Student: The target is bacterial D-aminoacyl-tRNA deacylase, and the site is a mostly helical surface with adjoining loops. The binder is an antibody Fv, numbered sequentially along each chain.

Target: MKIVVQRSLQSSVTVNNEVVGTIPKGMVLLVCMEKSDTDQSVQKAAEKILNLRIFSDSEGRMNENISKSGGEILAVSQFTLSWPGKKGNRPSFDNSMEPELANNFFEKFCNLLERSIVVKKGIFGENMQVTIGNDGPVTFFLEF

Starting design: VH: EVQLVESGGGLVQPGGSLRLSCAASEFTISDYLMSWVRQAPGKGLEWVSVIAIAGQTKYADSVKGRFTISRDSSKNTLYLQMNSLRAEDTAVYYCARADMLDGMDYWGQGTLVTVSS VL: DIQMTQPPSPLFASVGDRVTITCRASQSILLMLAWYQQKPGKAPKLLIYKADTLQSGVPSRFSGSGSETEFTLTISSLQPDDFATYYCQQYLILRSTFGQGTKVEIK

Predicted complex (target, then binder):
């Protein structure tokens, strides 16, 4: 399971010229479910995301998690992260989880986050315009 | 030790209202998921409502539109406003807490609500 | 909503028996299952969370297993204190649900 985490100011997802998800601040998550992923992968990922200390404390250091900062999560499915990019110039996504199962795992991941944080989502499988107000910038690539 | 103490139960007529309170000690209620769970006499546990850490609320279909969960961080107290009460709302009402990804680790002792003519 | 099904009550057992209680979810709940013990006139007590994690202070004769849709609570050697009603709960989604309960009674 691969996740790109971006610390965010205002961010949104638009589908067919309509905003389907927006957050004022927090994290944007670009989430890829892979063929080897399990329920444990999803659970470990949710725990890591909720506990990441990437928000500023009173002294300007990255010491606070998203709950303490009052941030929200914008979660977007991104199967193209499955391509390692080591060979050729045409992307291949053979390690990406099958779409129906991937959507199921993605929804479970969001459900775990929603216990602690307001979660907004894109629309799985649609063409999306994702506007990301990266705050910092601060970006992480995480694998589970 | 962590404690949860419910109050505000009693006898009420159908269509009446009650407000339940749950006073928390030794932890900050806004750091946890806080739930109401009820148990009718001789019956099993029924989840009623939750307020998540970030303040999102959910309700069982049987109470939606009639009950409102809320919390007051300054008093460290959880509330359940119960309106338009029905006989089937007769139960012991428990408040319970849970951490982000855990079960309900602490429960109060419950407060009895009786809805009867 | 996610329905939780437990076997019919009561379950009759003797002190020293190995007791197994099952719980089935109508859809996958990952590992997001808890087990509770309740005695008459008392609040429920958490035994197991995340399907197999023993709550602090709970005797090691209690164990949990399962994932996705099928879960089991096991009492390895039933003690007099273990005659009670046991509930499973899914908490994958905020709208959580309990099983109907399984009462363990003396044989």
């Amino acid at each position: 399971m691969k996740i790109v985490v971006q610390r965010s100011l205002q961010s949104s997802v638009t589908v067919n010229n309509e905003v389907v998800g927006t957050i004022p601040k927090g994290m944007v998550l670009l989430v890829c479910m892979e063929k080897s992923d399990t329920d444990q992968s999803v659970q470990k990922a949710a725990e890591k995301i909720l506990n990441l200390r990437i928000f500023s404390d009173s002294e300007g250091r990255m010491n606070e998690n998203i709950s303490k900062s009052g941030g929200e999560i914008l979660a977007v499915s991104q199967f193209t992260l499955s391509w390692p990019g080591k060979k050729g110039n045409r992307p291949s996504f053979d390690n990406s989880m099958e779409p129906e199962l991937a959507n199921n795992f993605f929804e479970k991941f969001c459900n775990l986050l929603e216990r602690s944080i307001v979660v907004k989502k894109g629309i799985f499988g649609e063409n999306m315009q994702v506007t990301i107000g990266n705050d910092g910038p601060v970006t992480f690539f995480l694998e589970f | 030790e962590v404690q949860l103490v419910e109050s505000g139960g009693g006898l009420v007529q159908p269509g009446g209202s009650l407000r339940l309170s749950c006073a928390a000690s030794e932890f900050t209620i806004s750091d946890y998921l806080m739930s109401w769970v009820r148990q009718a006499p001789g019956k099993g546990l029924e989840w009623v409502s939750v307020i998540a850490i970030a303040g999102q609320t959910k309700y069982a279909d049987s109470v939606k539109g009639r009950f409102t969960i809320s919390r007051d961080s300054s008093k460290n107290t959880l509330y359940l406003q119960m309106n338009s009460l029905r006989a089937e709302d007769t139960a012991v009402y428990y408040c319970a807490r849970a951490d982000m990804l855990d079960g309900m680790d602490y429960w109060g002792q419950g407060t009895l609500v009786t809805v009867s003519s | 909503d996610i329905q939780m099904t437990q076997p019919p009550s009561p379950l009759f057992a003797s002190v020293g028996d190995r007791v197994t209680i099952t719980c089935r979810a109508s859809q996958s709940i990952l590992l997001m299952l808890a087990w509770y013990q309740q005695k008459p006139g008392k609040a429920p007590k958490l035994l197991i969370y995340k399907a197999d994690t023993l709550q602090s202070g709970v005797p090691s004769r209690f164990s949990g297993s399962g994932s996705e849709t099928e879960f089991t609570l096991t009492i390895s050697s039933l003690q007099p204190d273990d005659f009670a009603t046991y509930y499973c709960q899914q908490y994958l989604i905020l709208r959580s649900t309990f099983g109907q309960g399984t009462k363990v009674e003396i044989k």

How do they meet?

Tutor: Every structure and outcome here comes from computational prediction, with nothing measured in an assay. Loops from both antibody chains converge on target Arg115, nonpolar side chains cover target Leu112, and light-chain Lys50 forms a salt bridge with target Glu47.

Student: What happens with light-chain Leu30→Pro plus Leu94→Val?

Tutor: The calculation strongly disfavors this mutant. Leu30 originally rests against target Asp39, Lys108 and Leu112, and Leu94 against target Arg115. The mutant cannot be placed reliably, and neither substitution can be blamed individually.

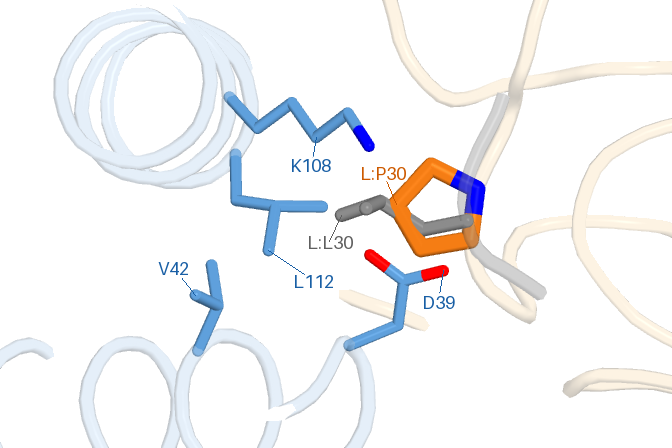
Light-chain Leu30→Pro near target Asp39, Lys108 and Leu112, with the old side chain gray, the new one orange and target residues blue. Here and below, any dashes link polar atoms that lie close in one sampled model; some don't hold up in repeat predictions, and the text doesn't count them.

Student: And heavy-chain Ala52→Trp?

Tutor: The modelled interface deteriorates. In CDR-H2, alanine only grazes target Glu114 and Arg115, whereas tryptophan hydrogen-bonds to the Arg115 backbone and touches target Ile117 and Val118. However, heavy-chain Ile53, Ala54 and Gln56 lose contacts, suggesting that the ring displaces its neighbors.

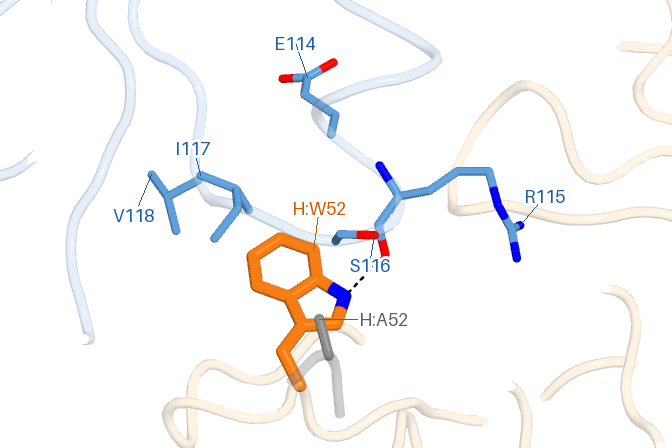
Heavy-chain Ala52→Trp beside target Glu114 through Val118, with the old binder laid onto the new pose.

Student: What about heavy-chain Leu33→Phe with Ala54→Gly?

Tutor: Together they are predicted to diminish binding greatly. Leu33 in CDR-H1 contacts target Arg115, and Ala54 in CDR-H2 contacts target Ile117. No dependable pose emerges for the mutant; added bulk, a looser loop or both could be responsible.

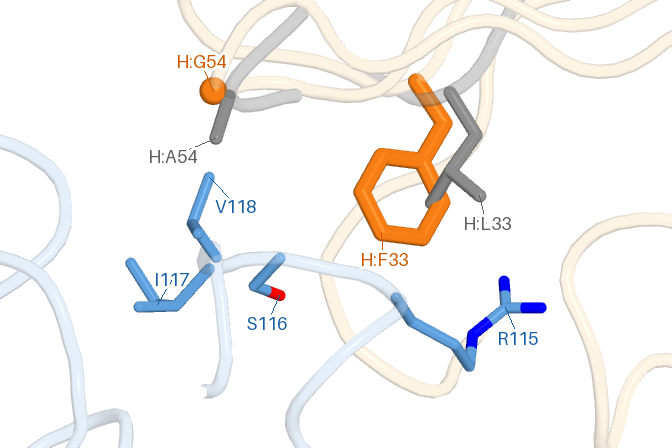
Heavy-chain Leu33→Phe and Ala54→Gly near target Arg115 and Ile117.

Student: How does light-chain Leu30→Arg fare?

Tutor: It is heavily disfavored by the calculation, which leaves the binder's placement uncertain. Although target Asp39 offers an opposite charge, this CDR-L1 position also faces target Lys108 and Leu112, probably poor company for a long, positive side chain.

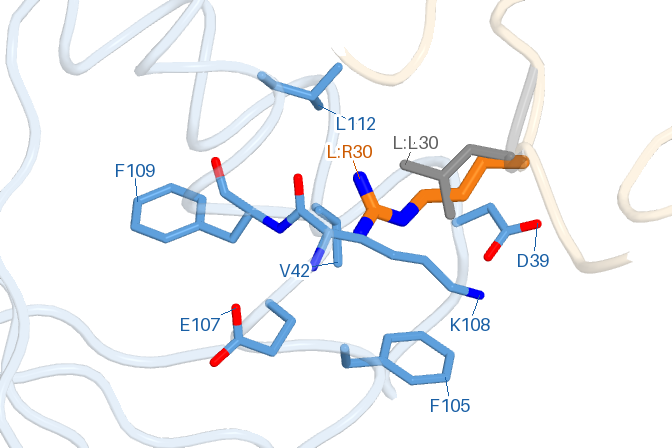
Light-chain Leu30→Arg laid onto the earlier design's pose, near target Asp39, Lys108 and Leu112.

Student: Suppose we combine heavy-chain Gln56→Lys and light-chain Ile93→Thr?

Tutor: The modelled interface improves, and both substitutions enter the running best. Gln56 in CDR-H2 hydrogen-bonds to the target backbone at Glu114 and Ile117; lysine instead makes a salt bridge with Glu114. In CDR-L3, threonine largely gives up isoleucine's contact with target Asn111. Heavy-chain Ile53 also gains a backbone-to-backbone hydrogen bond with target Arg115. The charge pairing plausibly helps, but neither substitution is tested alone.

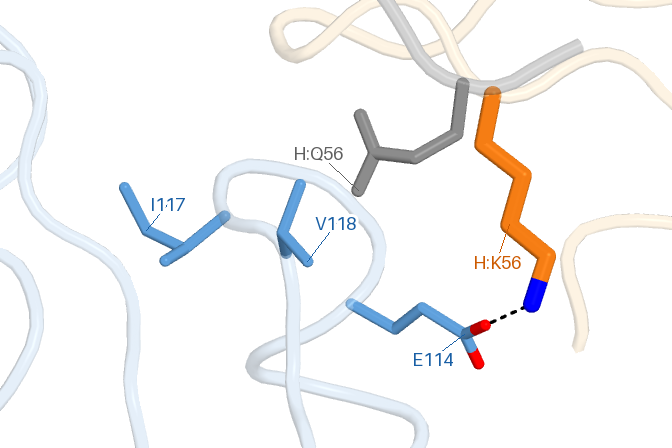
Heavy-chain Gln56→Lys with target Glu114, Ile117 and Val118.

Student: From there, what does light-chain Leu94→Asp do?

Tutor: Predicted binding falls sharply. This CDR-L3 leucine lies against target Glu114 and Arg115, and with aspartate no trustworthy arrangement is found. An acid might seem suited to arginine, but it removes nonpolar surface and may repel Glu114.

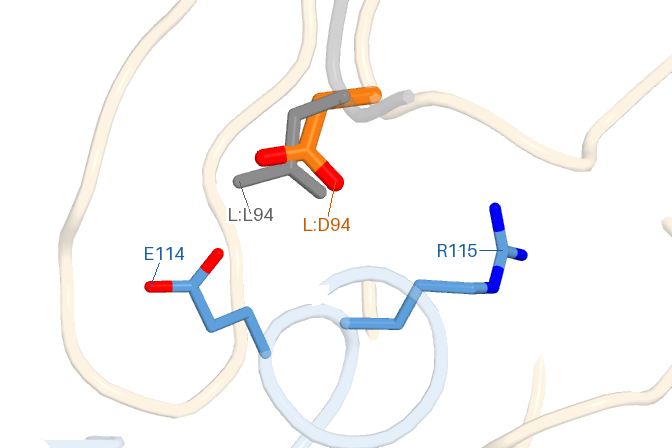
Light-chain Leu94→Asp beside target Glu114 and Arg115.

Student: And heavy-chain Met104→Phe?

Tutor: The calculation favors it, so it joins the running best. Neither side chain at this CDR-H3 position touches the target consistently, although heavy-chain Ala52 now settles against target Arg115. The benefit may be indirect, perhaps through packing within the antibody.

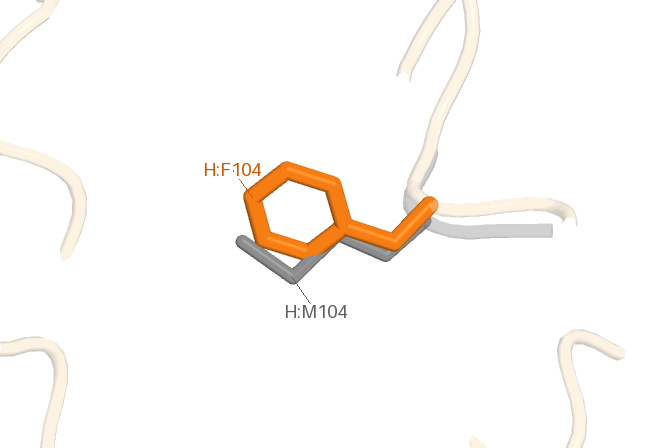
Heavy-chain Met104→Phe, with no target residue close enough to be drawn.

Student: What comes of heavy-chain Ala52→Arg?

Tutor: The modelled interface deteriorates markedly. Arginine trades alanine's contact with target Arg115 for hydrogen bonds to the target backbone at Glu114 and Ile117. Meanwhile, heavy-chain Ile53 loses its backbone bond to Arg115, and heavy-chain Ala54 leaves Ile117. As with tryptophan, a large residue here seems to disturb the loop's fit.

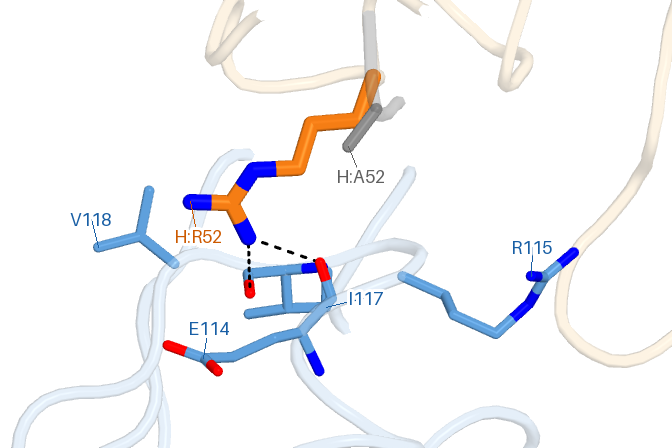
Heavy-chain Ala52→Arg among target Glu114, Arg115 and Ile117.

Student: What about light-chain Leu30→Pro by itself?

Tutor: It is predicted to boost binding and is carried forward. Proline keeps leucine's contacts with target Asp39, Val42 and Lys108 but releases Leu112. The light-chain Ser28 side chain switches its hydrogen bond from Lys108 to Asp39, and an unfavorable charge encounter between light-chain Glu68 and Asp39 disappears. Proline may hold CDR-L1 in a more suitable shape. This casts suspicion on Leu94→Val in the earlier pair, though the background has also changed.

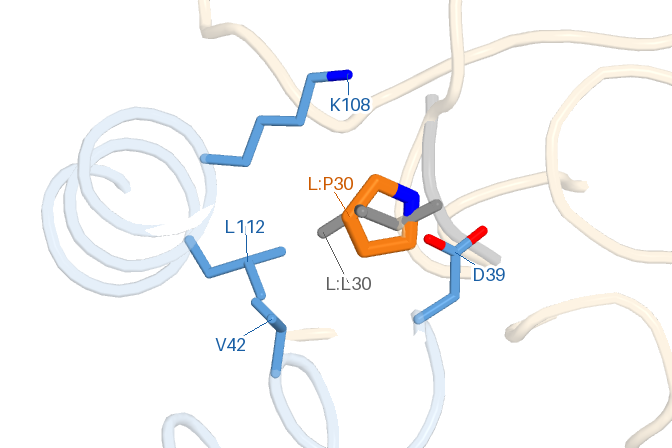
Light-chain Leu30→Pro with target Asp39, Val42, Lys108 and Leu112.

Student: How do heavy-chain Ala98→Leu and Asp102→His do together?

Tutor: They are strongly disfavored by the calculation. In CDR-H3, Ala98 just brushes target Arg115, while the Asp102 backbone hydrogen-bonds to it. Crowding around that arginine is conceivable, but without a credible pose the cause stays unresolved.

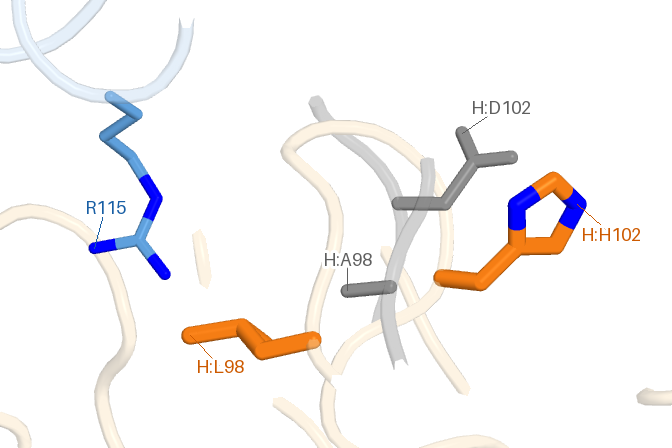
Heavy-chain Ala98→Leu and Asp102→His around target Arg115.

Student: And heavy-chain Leu101→Phe?

Tutor: This is predicted to diminish binding substantially. Both side chains reach from CDR-H3 to target Ala46, Glu47, Leu50 and Leu112, and contacts elsewhere are both gained and lost, so the contacts do not readily explain it. Perhaps branched leucine fits this patch better than a flat ring.

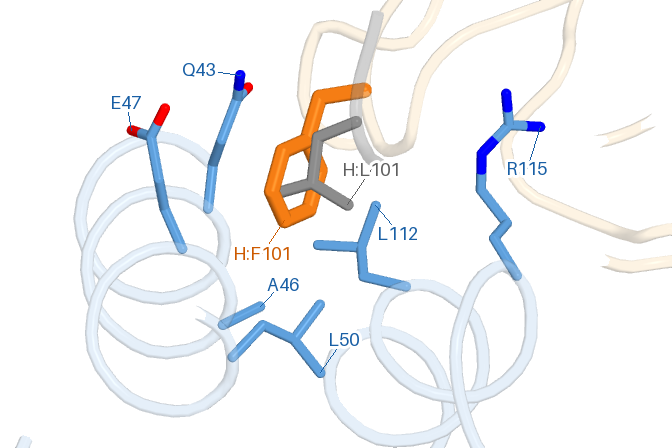
Heavy-chain Leu101→Phe near target Ala46, Glu47, Leu50 and Leu112.

Student: What does heavy-chain Ile53→Tyr give?

Tutor: The modelled interface deteriorates severely. Isoleucine sits against target Ser116 while its backbone bonds to target Arg115. The mutant has no well-defined placement, possibly because the longer ring prevents that close approach.

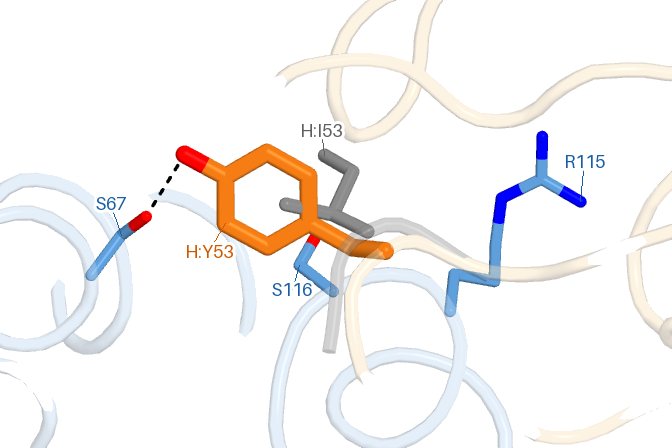
Heavy-chain Ile53→Tyr near target Ser67, Arg115 and Ser116.

Student: How about light-chain Leu94→Met?

Tutor: The calculation disfavors it by a wide margin. Methionine loses leucine's contact with target Arg115 and only skims Glu114, while light-chain Leu92 parts from target Asn111. Being nonpolar is apparently insufficient here; leucine's shape seems to matter too.

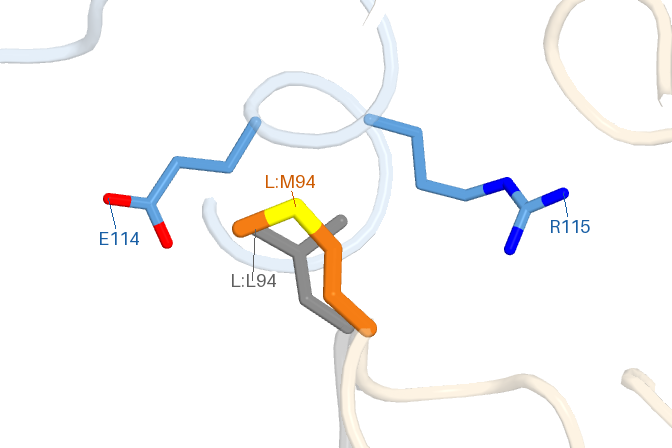
Light-chain Leu94→Met beside target Glu114 and Arg115.

Student: And heavy-chain Met100→Tyr?

Tutor: Predicted binding diminishes. This CDR-H3 position keeps its backbone bond to target Arg115, and tyrosine adds contact with target Leu50 and a hydrogen bond to target Asn51. However, heavy-chain Leu101 loses touch with target Ala46, which may outweigh those gains.

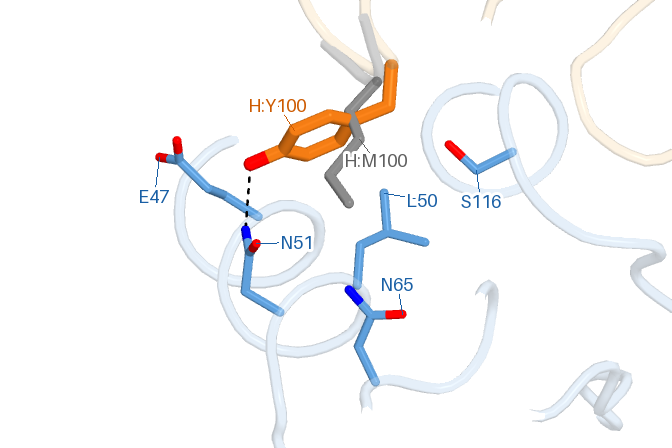
Heavy-chain Met100→Tyr near target Leu50 and Asn51.

Student: What happens with heavy-chain Asp102→Gly plus light-chain Ser28→Tyr?

Tutor: The modelled interface becomes much poorer. Glycine retains the backbone bond to target Arg115, while tyrosine exchanges serine's hydrogen bonds with target Asp39 and Lys108 for contact with target Phe105. Heavy-chain Ala52 and Leu101 both lose packing. A more flexible CDR-H3 or the missing CDR-L1 bonds could each contribute.

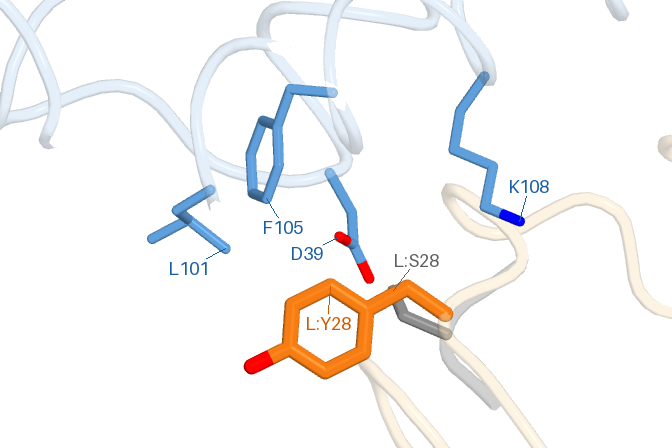
Light-chain Ser28→Tyr near target Asp39, Phe105 and Lys108.

Student: Which design is best overall?

Tutor: The one carrying heavy-chain Gln56→Lys and Met104→Phe with light-chain Leu30→Pro and Ile93→Thr. The calculation favors it far above the start and models its interface with confidence.

Final design: VH: EVQLVESGGGLVQPGGSLRLSCAASEFTISDYLMSWVRQAPGKGLEWVSVIAIAGKTKYADSVKGRFTISRDSSKNTLYLQMNSLRAEDTAVYYCARADMLDGFDYWGQGTLVTVSS VL: DIQMTQPPSPLFASVGDRVTITCRASQSIPLMLAWYQQKPGKAPKLLIYKADTLQSGVPSRFSGSGSETEFTLTISSLQPDDFATYYCQQYLTLRSTFGQGTKVEIK

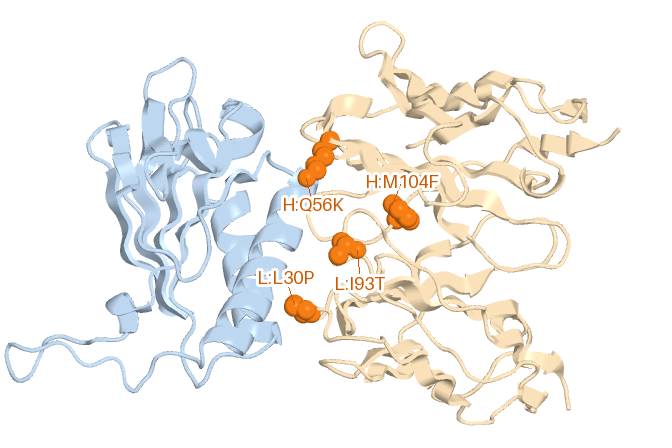
The whole final complex, with the target pale blue, the binder pale orange and side chains that differ from the start as orange spheres.

Student: So what does this target want from a binder?

Tutor: The predictions favor a close fit around target Arg115. Backbone hydrogen bonds come from heavy-chain Ile53, Met100 and Asp102 and light-chain Tyr91, with packing from leucines at heavy-chain 33 and light-chain 94 and a small alanine at heavy-chain 52.

They also favor nonpolar cover over target Leu112, supplied by heavy-chain Leu101 and light-chain Met32 and Leu92. Lysines at heavy-chain 56 and light-chain 50 complement target Glu114 and Glu47, respectively. Near target Asp39 and Lys108, compact light-chain Pro30 and hydrogen-bonding Ser28 suit the surface, while phenylalanine is preferred at heavy-chain 104, away from direct contact.

The predictions argue against bulky replacements at heavy-chain 52 and 53, aromatic rings at heavy-chain 100 and 101, arginine at light-chain 30, and giving up light-chain Leu94. On this modelled surface, a new contact seems to be worth little if it unsettles the neighbors that already fit.